# Substitutions in an antibody Fv against a Vibrio DUF2635 protein

The target, a DUF2635 domain-containing protein from Vibrio: MNKAKTANAPKTELILAPNKGLLVRHPDGKPLSKEGEKVKRTAYWVRRLKDKSVIELEKLPEKKAVEAKTPTEDAKA

The starting antibody Fv: VH: EVQLVQSGAEVKKPGESLKISCKGSGYIFTDYDMHWVRQAPGQRLEWMGSIDTDTGKPAYNQKFKDRFVFSLDTSVSTAYLQISSLKAEDTAVYYCAREMNPGLDYWGQGTTVTVSS VL: DIQMTQSPSSVSASVGDRVTITCSASQGVGSNVNWYQQKPGKAPKLLIYHADYLRSGVPSRFSGSGSGTDFTLTISSLQPEDFATYYCQYDYLNDNTFGGGTKLEIK

Computed backbone of the complex, before any changes:
């Protein structure tokens, strides 16, 4: 559940994706979506931001037609 | 609405010190790390380092470890860059910039520092 | 330490042209490259983060691509307001390096 907050309120949510080429998991073991997903701003996710295993996105990608994910990765990232 | 406002231009002599301020507004200051970037006249951007605005822990580019000190006053949402023992080669524009992670998404207007005899 | 080499160092082009600017890392950097625009007398402005994410509010004629060592900033149809210097930046933990810049001049 997302709480809407002003820019001056404490940030309670993040939109995160793996740093490209990494497999990143939620604390329960499920993979973090490569296209990005909303998560709570917890100590776990803040650590992932600081160690650069995830990146923060400004917004979730639009539907599939927007191609937020690069169509093909031919080289290692 | 997000703004970083830096203190005004400085004209200094070698051996003096200065302290540049960078005040953030329009966001929660401790949610975003602060970076310092230098640009000498006609030269490329040069990353000086960053400071974790929540913990106050700085990280410096090795080139800037001796005479450059990052600090904070989170009660007024302000980051500081202190430069001691100024040299002519410190003549540059000094920017503060906020990190979105990744990317420096908002920048101060820059503080021009001139060091001359 | 990682070096970021931009090319060309300058380019002159006409409104409507497609412009490509490259940035090469001295070793593999994954997708940890950002792109900035800087106009004379102004602070840099973030255009692209993490190789290919477009910063909100940046015109869609700007795009980024690449991974590993070779990265590209493309302007699909050059506009008069695109006169500026463009910088790539490697950005990973405490290892940060800007490229030398590419000055784009409008004919």
């Amino acid at each position: 559940m997302n709480k809407a907050k002003t820019a001056n309120a404490p940030k309670t949510e993040l939109i995160l994706a793996p740093n490209k080429g990494l497999l990143v998991r939620h604390p329960d073991g499920k993979p973090l979506s490569k296209e990005g997903e909303k998560v709570k701003r917890t100590a776990y996710w803040v650590r992932r931001l600081k160690d650069k295993s995830v990146i923060e996105l400004e917004k979730l990608p639009e539907k599939k037609a927007v191609e937020a994910k690069t169509p093909t990765e031919d080289a290692k990232a | 609405e997000v703004q970083l406002v830096q203190s005004g231009a400085e004209v200094k002599k070698p051996g003096e010190s200065l302290k540049i301020s960078c005040k953030g507004s329009g966001y929660i200051f401790t949610d975003y790390d602060m970076h310092w970037v230098r640009q000498a006249p006609g030269q490329r951007l040069e990353w000086m380092g960053s400071i974790d605005t929540d913990t106050g822990k700085p990280a410096y580019n090795q080139k800037f470890k001796d005479r450059f000190v990052f600090s904070l006053d989170t009660s007024v949402s302000t980051a500081y860059l202190q430069i001691s023992s100024l040299k002519a080669e410190d003549t540059a524009v000094y920017y503060c910039a906020r990190e979105m992670n990744p990317g420096l998404d908002y920048w101060g207007q820059g503080t021009t520092v001139t060091v001359s005899s | 330490d990682i070096q970021m080499t931009q090319s060309p160092s300058s380019v002159s082009a006409s409104v409507g042209d497609r412009v490509t600017i490259t940035c090469s890392a001295s070793q593999g950097v994954g997708s940890n490259v950002n792109w900035y625009q800087q106009k004379p007398g102004k602070a840099p402005k973030l255009l692209i983060y993490h190789a290919d994410y477009l910063r909100s509010g940046v015109p869609s004629r700007f795009s980024g691509s690449g991974s590993g060592t070779d990265f590209t900033l493309t302007i699909s149809s050059l506009q008069p307001e695109d006169f500026a210097t463009y910088y790539c930046q490697y950005d990973y933990l405490n290892d940060n390096t800007f490229g030398g810049g590419t000055k784009l001049e409008i004919k």

The site ran from a helix (Leu49 to Asp51) through Lys52 into a strand (Ile55 to Leu57) and on to Glu58. It was flanked by loops carrying Asn8, Pro10, Lys11, Asn19, Lys20 and Arg41. All structures and binding changes described here were computed, and none was measured.

HC and LC mark the binder's heavy and light chains, and unprefixed residues belong to the target. Numbering is sequential along each chain. Each design was built on the reference, meaning the best design so far.

## The CDR3 loops and their neighbours

HC G26N with LC Y92R/L93A probably impaired binding, going by the prediction. HC position 26, in CDR1, only grazed Asn8 either way. In LC CDR3, Tyr92 had rested against Lys52, which the arginine hardly reached, and alanine kept LC Leu93's contact with Lys52 but not with Asp51. Less packing and a positive charge beside a lysine could both have hurt, though their effects were not separated.

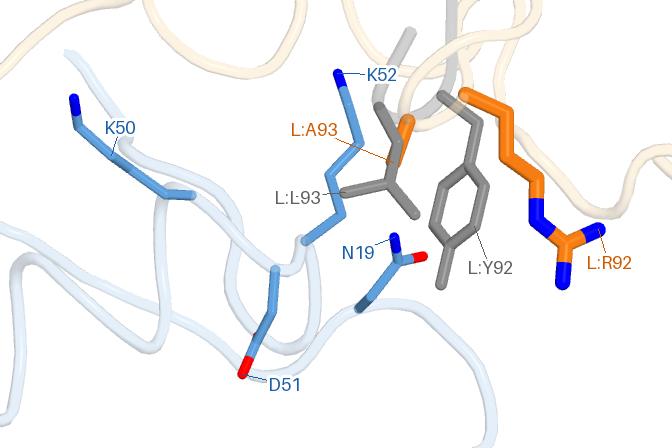
LC Y92R/L93A near Asn19, Lys50, Asp51 and Lys52, with old side chains in gray, new ones in orange and target residues in blue. Only one of the repeated predictions is pictured each time, with dashes for its possible hydrogen bonds; the text counts only contacts that most of the models share.

HC D33N/N101S with LC L93P left the Fv a weaker predicted binder. HC Asn33 gained a contact with Lys50. In HC CDR3, Ser101 kept the asparagine's hydrogen bonds to the Leu49 and Glu56 backbones but lost the one to Lys52, while LC Pro93 let go of Asp51. The Fv also shifted, loosening the LC's hold on Asn19 and Lys20, so no single cause stood out.

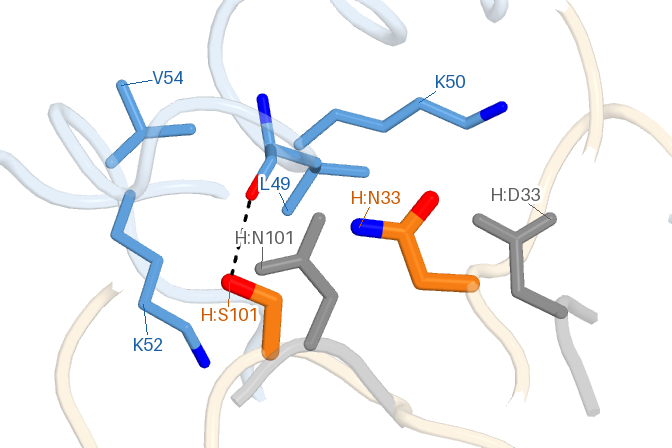
HC D33N/N101S with Leu49, Lys50, Lys52 and Val54.

HC N101D appeared to compromise binding severely in the model. The asparagine had nestled against Leu49 and hydrogen bonded to its backbone, to Lys52 and, through its own main chain, to Glu56. The variant had no reliable pose to inspect. Aspartate is nearly the same shape, so I suspect its charge was unwelcome near the backbone carbonyl oxygens at the end of the helix.

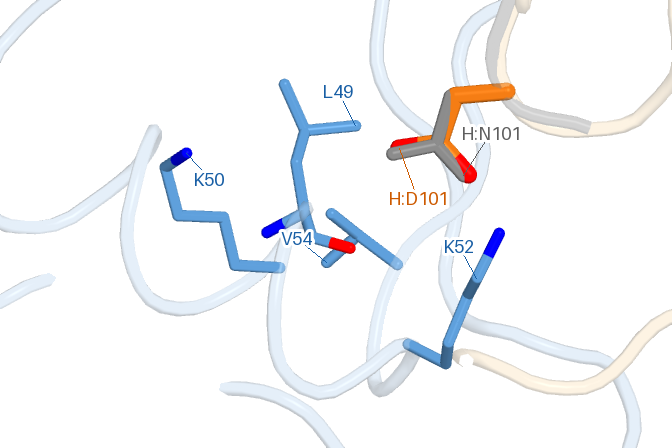
HC N101D laid onto the reference pose, with Leu49, Lys50, Lys52 and Val54.

Computed against the reference, HC Y32F/P102I with LC L54V was strongly negative for binding. HC Tyr32 had hydrogen bonded to Lys11 and lain against it, HC Pro102 had sat on Ile55, and LC Leu54 had only brushed Glu58. Phenylalanine lacks the hydroxyl, and replacing proline may have relaxed the CDR3 loop, but without a trustworthy pose these remained guesses.

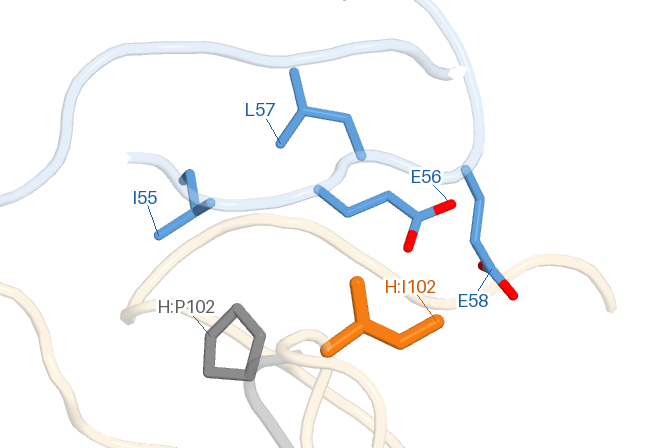
HC P102I beside Ile55, Glu56, Leu57 and Glu58.

LC L93P alone was predicted to render the Fv less potent at binding. Proline still touched Lys52 but no longer Asp51. Further away, LC His50 lost its hydrogen bond to the Lys20 backbone, and LC Tyr53 came off Lys20 and Ile55. A shorter side chain and a more constrained backbone may have changed how the whole LC sat.

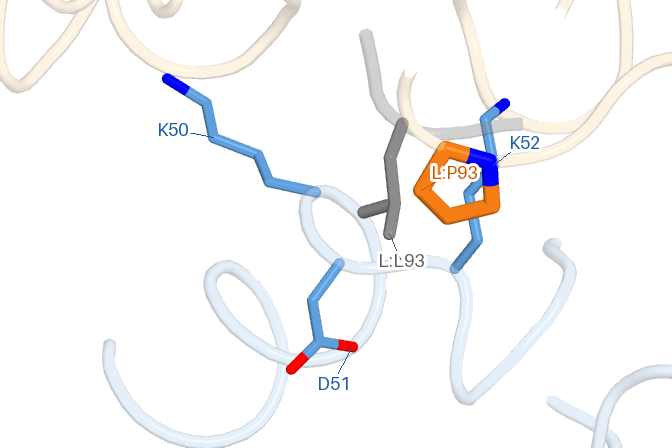
LC L93P with Lys50, Asp51 and Lys52.

## Around Lys20 and the strand

HC M100K with LC Y53R/Y92F probably weakened binding in the model. HC Lys100 turned the methionine's contact with Glu58 into a salt bridge, and LC Phe92 stayed on Lys52. However, LC Tyr53 in CDR2 had spanned Lys20, Ile55 and Leu57, whereas arginine reached only Leu57, and LC His50 lost its packing on Lys20. Giving up that aromatic surface may have outweighed the new charge pair.

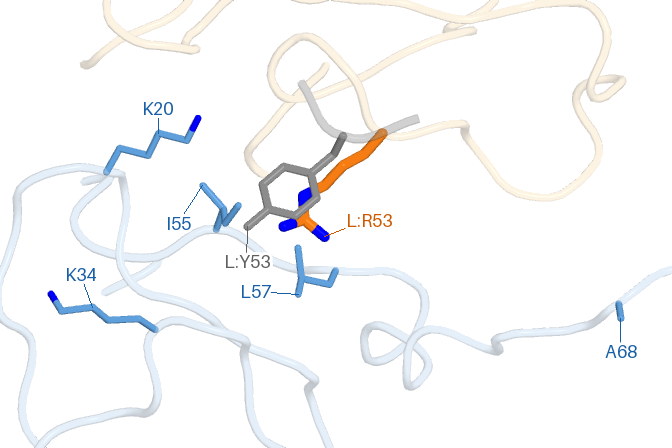
LC Y53R with Lys20, Ile55 and Leu57.

LC S31K, in CDR1, left the Fv a poorer binder by prediction. Lysine touched Lys20 as serine had, but LC His50 lost its packing and hydrogen bond there, and the salt bridge from LC Asp52 broke. Either bulk or like-charge repulsion could have displaced Lys20.

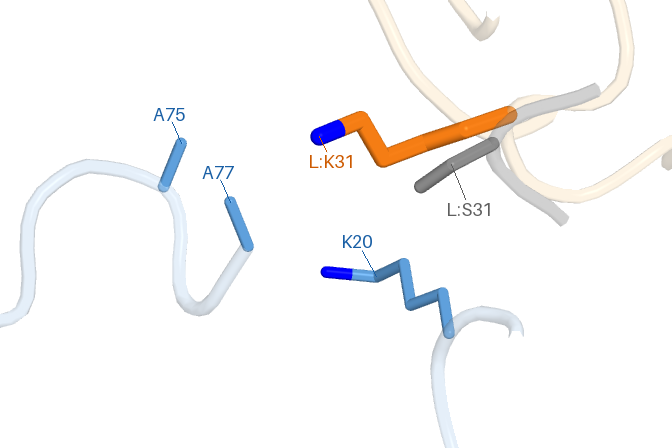
LC S31K with Lys20, Ala75 and Ala77.

LC S31M also appeared to reduce computed binding. Methionine met Lys20 and cost the same LC His50 and LC Asp52 interactions. Since it is uncharged, size was the likelier shared explanation: serine seemed to leave Lys20 room to reach its partners.

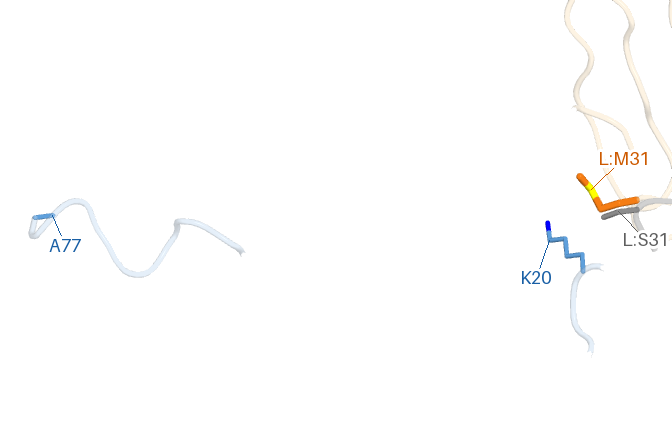
LC S31M with Lys20 and Ala77.

## HC CDR1 and the CDR3 loops

Computed against the reference, HC Y32R was positive for binding, and it was carried forward. The tyrosine's contacts with Lys11 gave way to a salt bridge with Glu56, an acidic spot on a largely basic surface. Arginine's reach and charge plausibly suited that spot well enough to offset both this loss and that of the LC Asp91 bridge to Lys52.

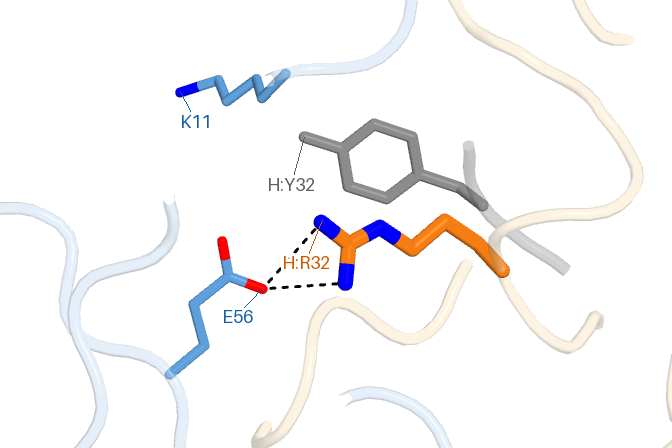
HC Y32R with Lys11 and Glu56.

HC G103R was predicted to make the Fv far less potent at binding than this new reference. The CDR3 glycine had made no lasting target contact, and arginine added a hydrogen bond to the Glu56 backbone. But the Fv moved, gaining HC contacts along the strand while LC His50 lost its grip on Lys20. The glycine probably provided space or a backbone shape that the original fit needed.

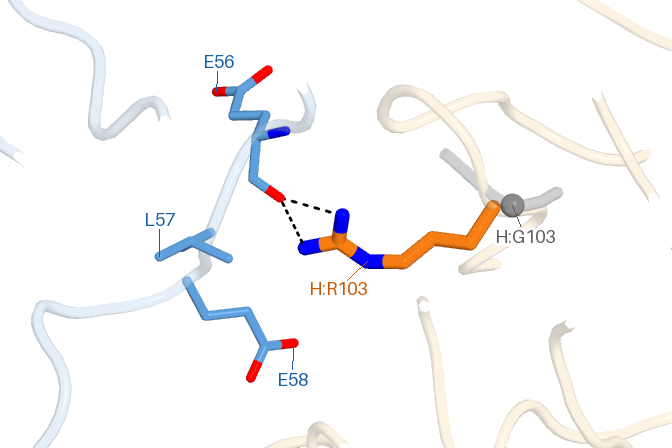
HC G103R beside Glu56, Leu57 and Glu58.

LC L93I probably impaired binding, as modelled. Isoleucine touched both Asp51 and Lys52, just as leucine had, so local contacts did not explain the result. Elsewhere the LC Asp91 bridge returned and HC CDR1 gained contacts, but LC His50 lost its packing on Asn19 and its hydrogen bonds to Lys20. Branching close to the backbone may have nudged the LC.

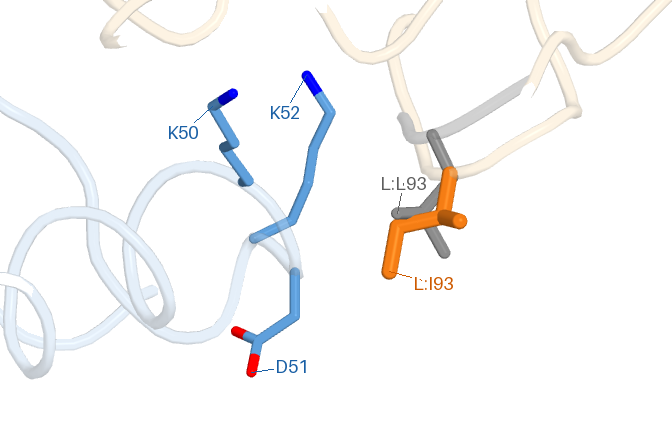
LC L93I with Lys50, Asp51 and Lys52.

HC D31Q left the Fv a stronger predicted binder and joined HC Y32R in the reference. In the preceding reference, this CDR1 aspartate had formed a salt bridge with Arg41. Glutamine instead lay against Arg41 and Lys11 and hydrogen bonded to the Lys11 backbone, although LC His50 lost a main-chain bond to Lys20. An exposed salt bridge is often worth little, and a neutral side chain that packed may have fitted better.

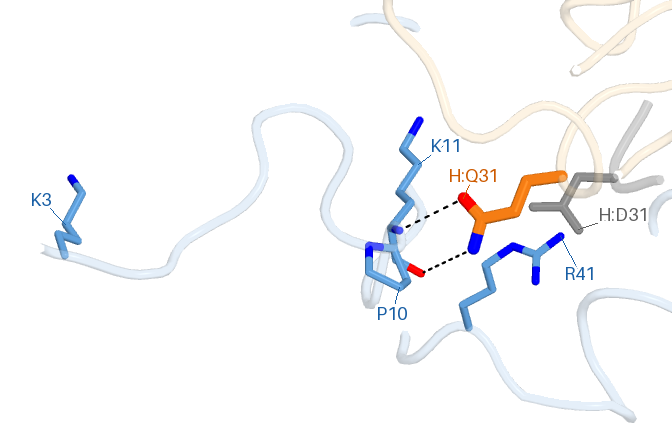
HC D31Q with Pro10, Lys11 and Arg41.

HC N101S on its own appeared neutral for predicted binding, so the asparagine stayed. Serine kept the hydrogen bonds to Lys52 and the Glu56 backbone but lost Leu49, while LC His50 regained its main-chain bond to Lys20. The Leu49 contacts thus looked dispensable here, supporting the idea that aspartate's problem had been its charge.

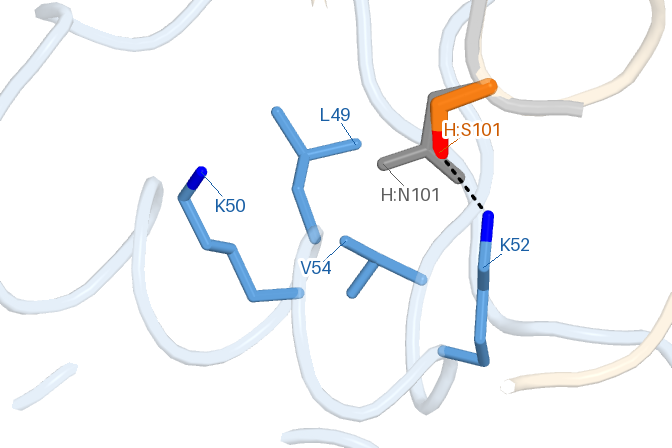
HC N101S with Leu49, Lys50, Lys52 and Val54.

Computed against the reference, HC Q31L was flat for binding and was not kept. Leucine gave up Lys11, hydrogen bond included, and leaned on Pro10 and Arg41. This suggested that the position rewarded neutral packing more than any particular polar bond.

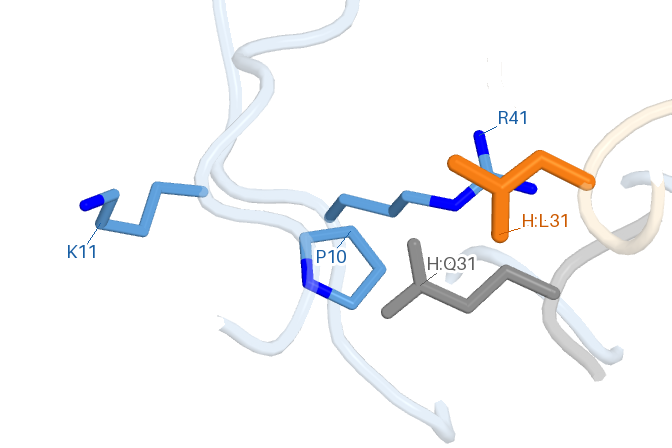
HC Q31L with Pro10, Lys11 and Arg41.

HC Y27W/E99D/M100R was predicted to render the Fv more potent at binding, and all three substitutions entered the reference. HC Trp27, like the tyrosine, scarcely met Asn8. In CDR3, the shorter HC Asp99 preserved the salt bridge to Lys52, and HC Arg100 traded the methionine's contact with Glu58 for a hydrogen bond to the Glu56 backbone. An HC Asp33 bridge to Lys50 and LC Tyr49's packing on Leu57 disappeared. Arginine plausibly suited the acidic strand, but none of the three could be credited alone.

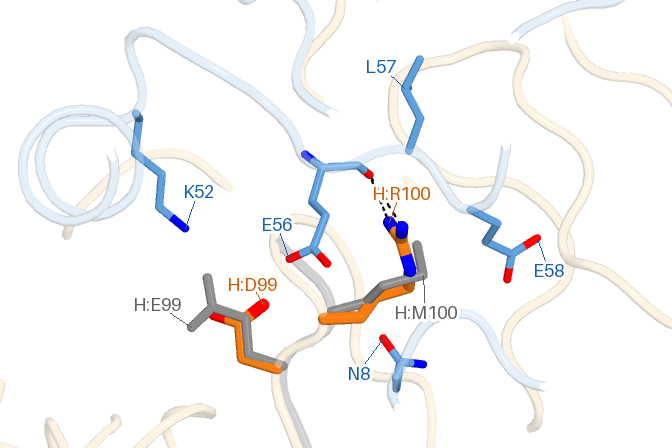
HC E99D/M100R with Lys52, Glu56, Leu57 and Glu58.

## LC CDR2

LC D52W probably did major damage to binding, according to the model. The aspartate's salt bridge to Lys20 vanished, and tryptophan touched Lys69 in the target's tail instead. LC His50 and LC Tyr53 also lost their packing on Lys20, and HC Gln31 its bond to Lys11. The acid may have held Lys20 where those rings could lie against it.

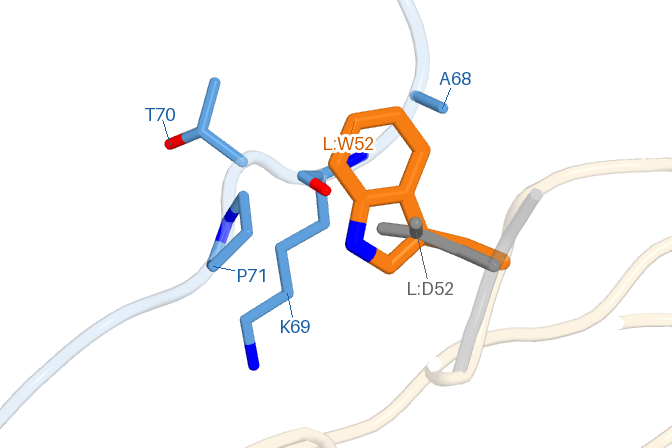
LC D52W, with the old binder laid onto the new pose, beside Ala68, Lys69, Thr70 and Pro71.

LC Y53R by itself left the Fv a weaker predicted binder. Arginine kept Leu57 and hydrogen bonded to the Lys59 backbone, but abandoned Lys20 and Ile55. The pose shifted, rearranging the HC CDR1 contacts and taking LC Ser31 off Lys20. As in the earlier combination, a flexible, charged chain seemed a poor replacement for a ring across this largely nonpolar patch.

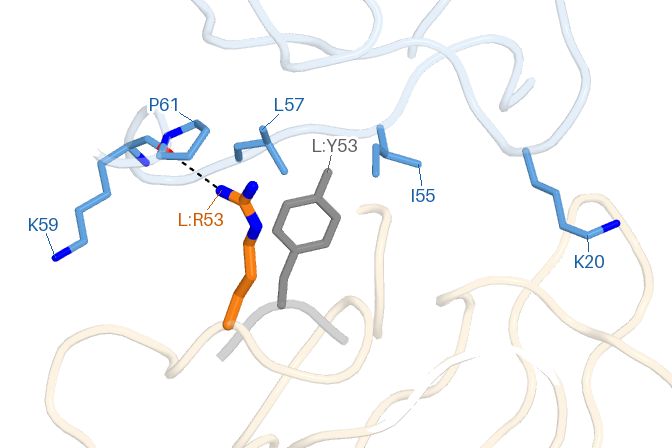
LC Y53R with Lys20, Ile55, Leu57 and Lys59.

## The whole interface

The best design carried HC Y27W/D31Q/Y32R/E99D/M100R with an unchanged LC. It had a confidently modelled interface and was predicted to bind far better than the start.

Its sequence: VH: EVQLVQSGAEVKKPGESLKISCKGSGWIFTQRDMHWVRQAPGQRLEWMGSIDTDTGKPAYNQKFKDRFVFSLDTSVSTAYLQISSLKAEDTAVYYCARDRNPGLDYWGQGTTVTVSS VL: DIQMTQSPSSVSASVGDRVTITCSASQGVGSNVNWYQQKPGKAPKLLIYHADYLRSGVPSRFSGSGSGTDFTLTISSLQPEDFATYYCQYDYLNDNTFGGGTKLEIK

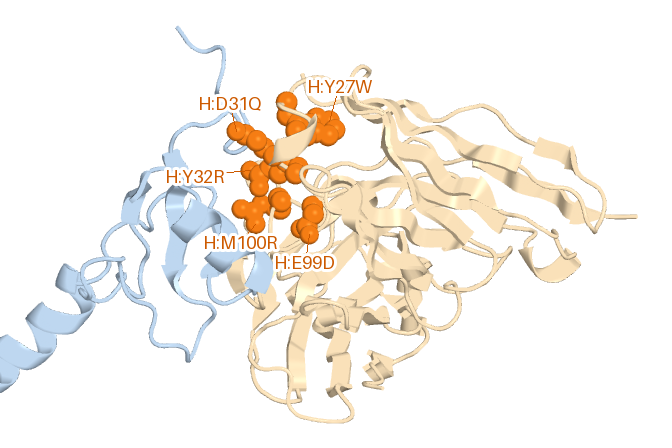
The final complex, with the target in pale blue, the binder in pale orange and side chains that differ from the start as orange spheres.

## What this target wants

The predictions favored keeping the LC arranged around Lys20: a small Ser31, an acidic Asp52, and the rings of His50 and Tyr53, which also covered Ile55. Lost contacts with Lys20 recurred among the designs predicted to be weaker, even when the substitution lay elsewhere.

Along the strand, they favored arginine at HC 32 to pair with Glu56, with HC Arg100 and the main chain of HC Asn101 bonding to the Glu56 backbone and HC Pro102 on Ile55. The basic patch nearby was met by acids, HC Asp52 for Lys50 and HC Asp99 for Lys52, while LC Tyr92 and LC Leu93 supplied packing. HC Arg100 and HC Asp99 were supported only as part of a combination. Neutral side chains were preferred at HC 31 (glutamine or leucine) and HC 101 (asparagine or serine).

The substitutions to avoid, on these predictions, were aspartate at HC 101, arginine in place of HC Gly103 or LC Tyr53, long side chains at LC 31, tryptophan at LC 52, and proline or even isoleucine at LC 93.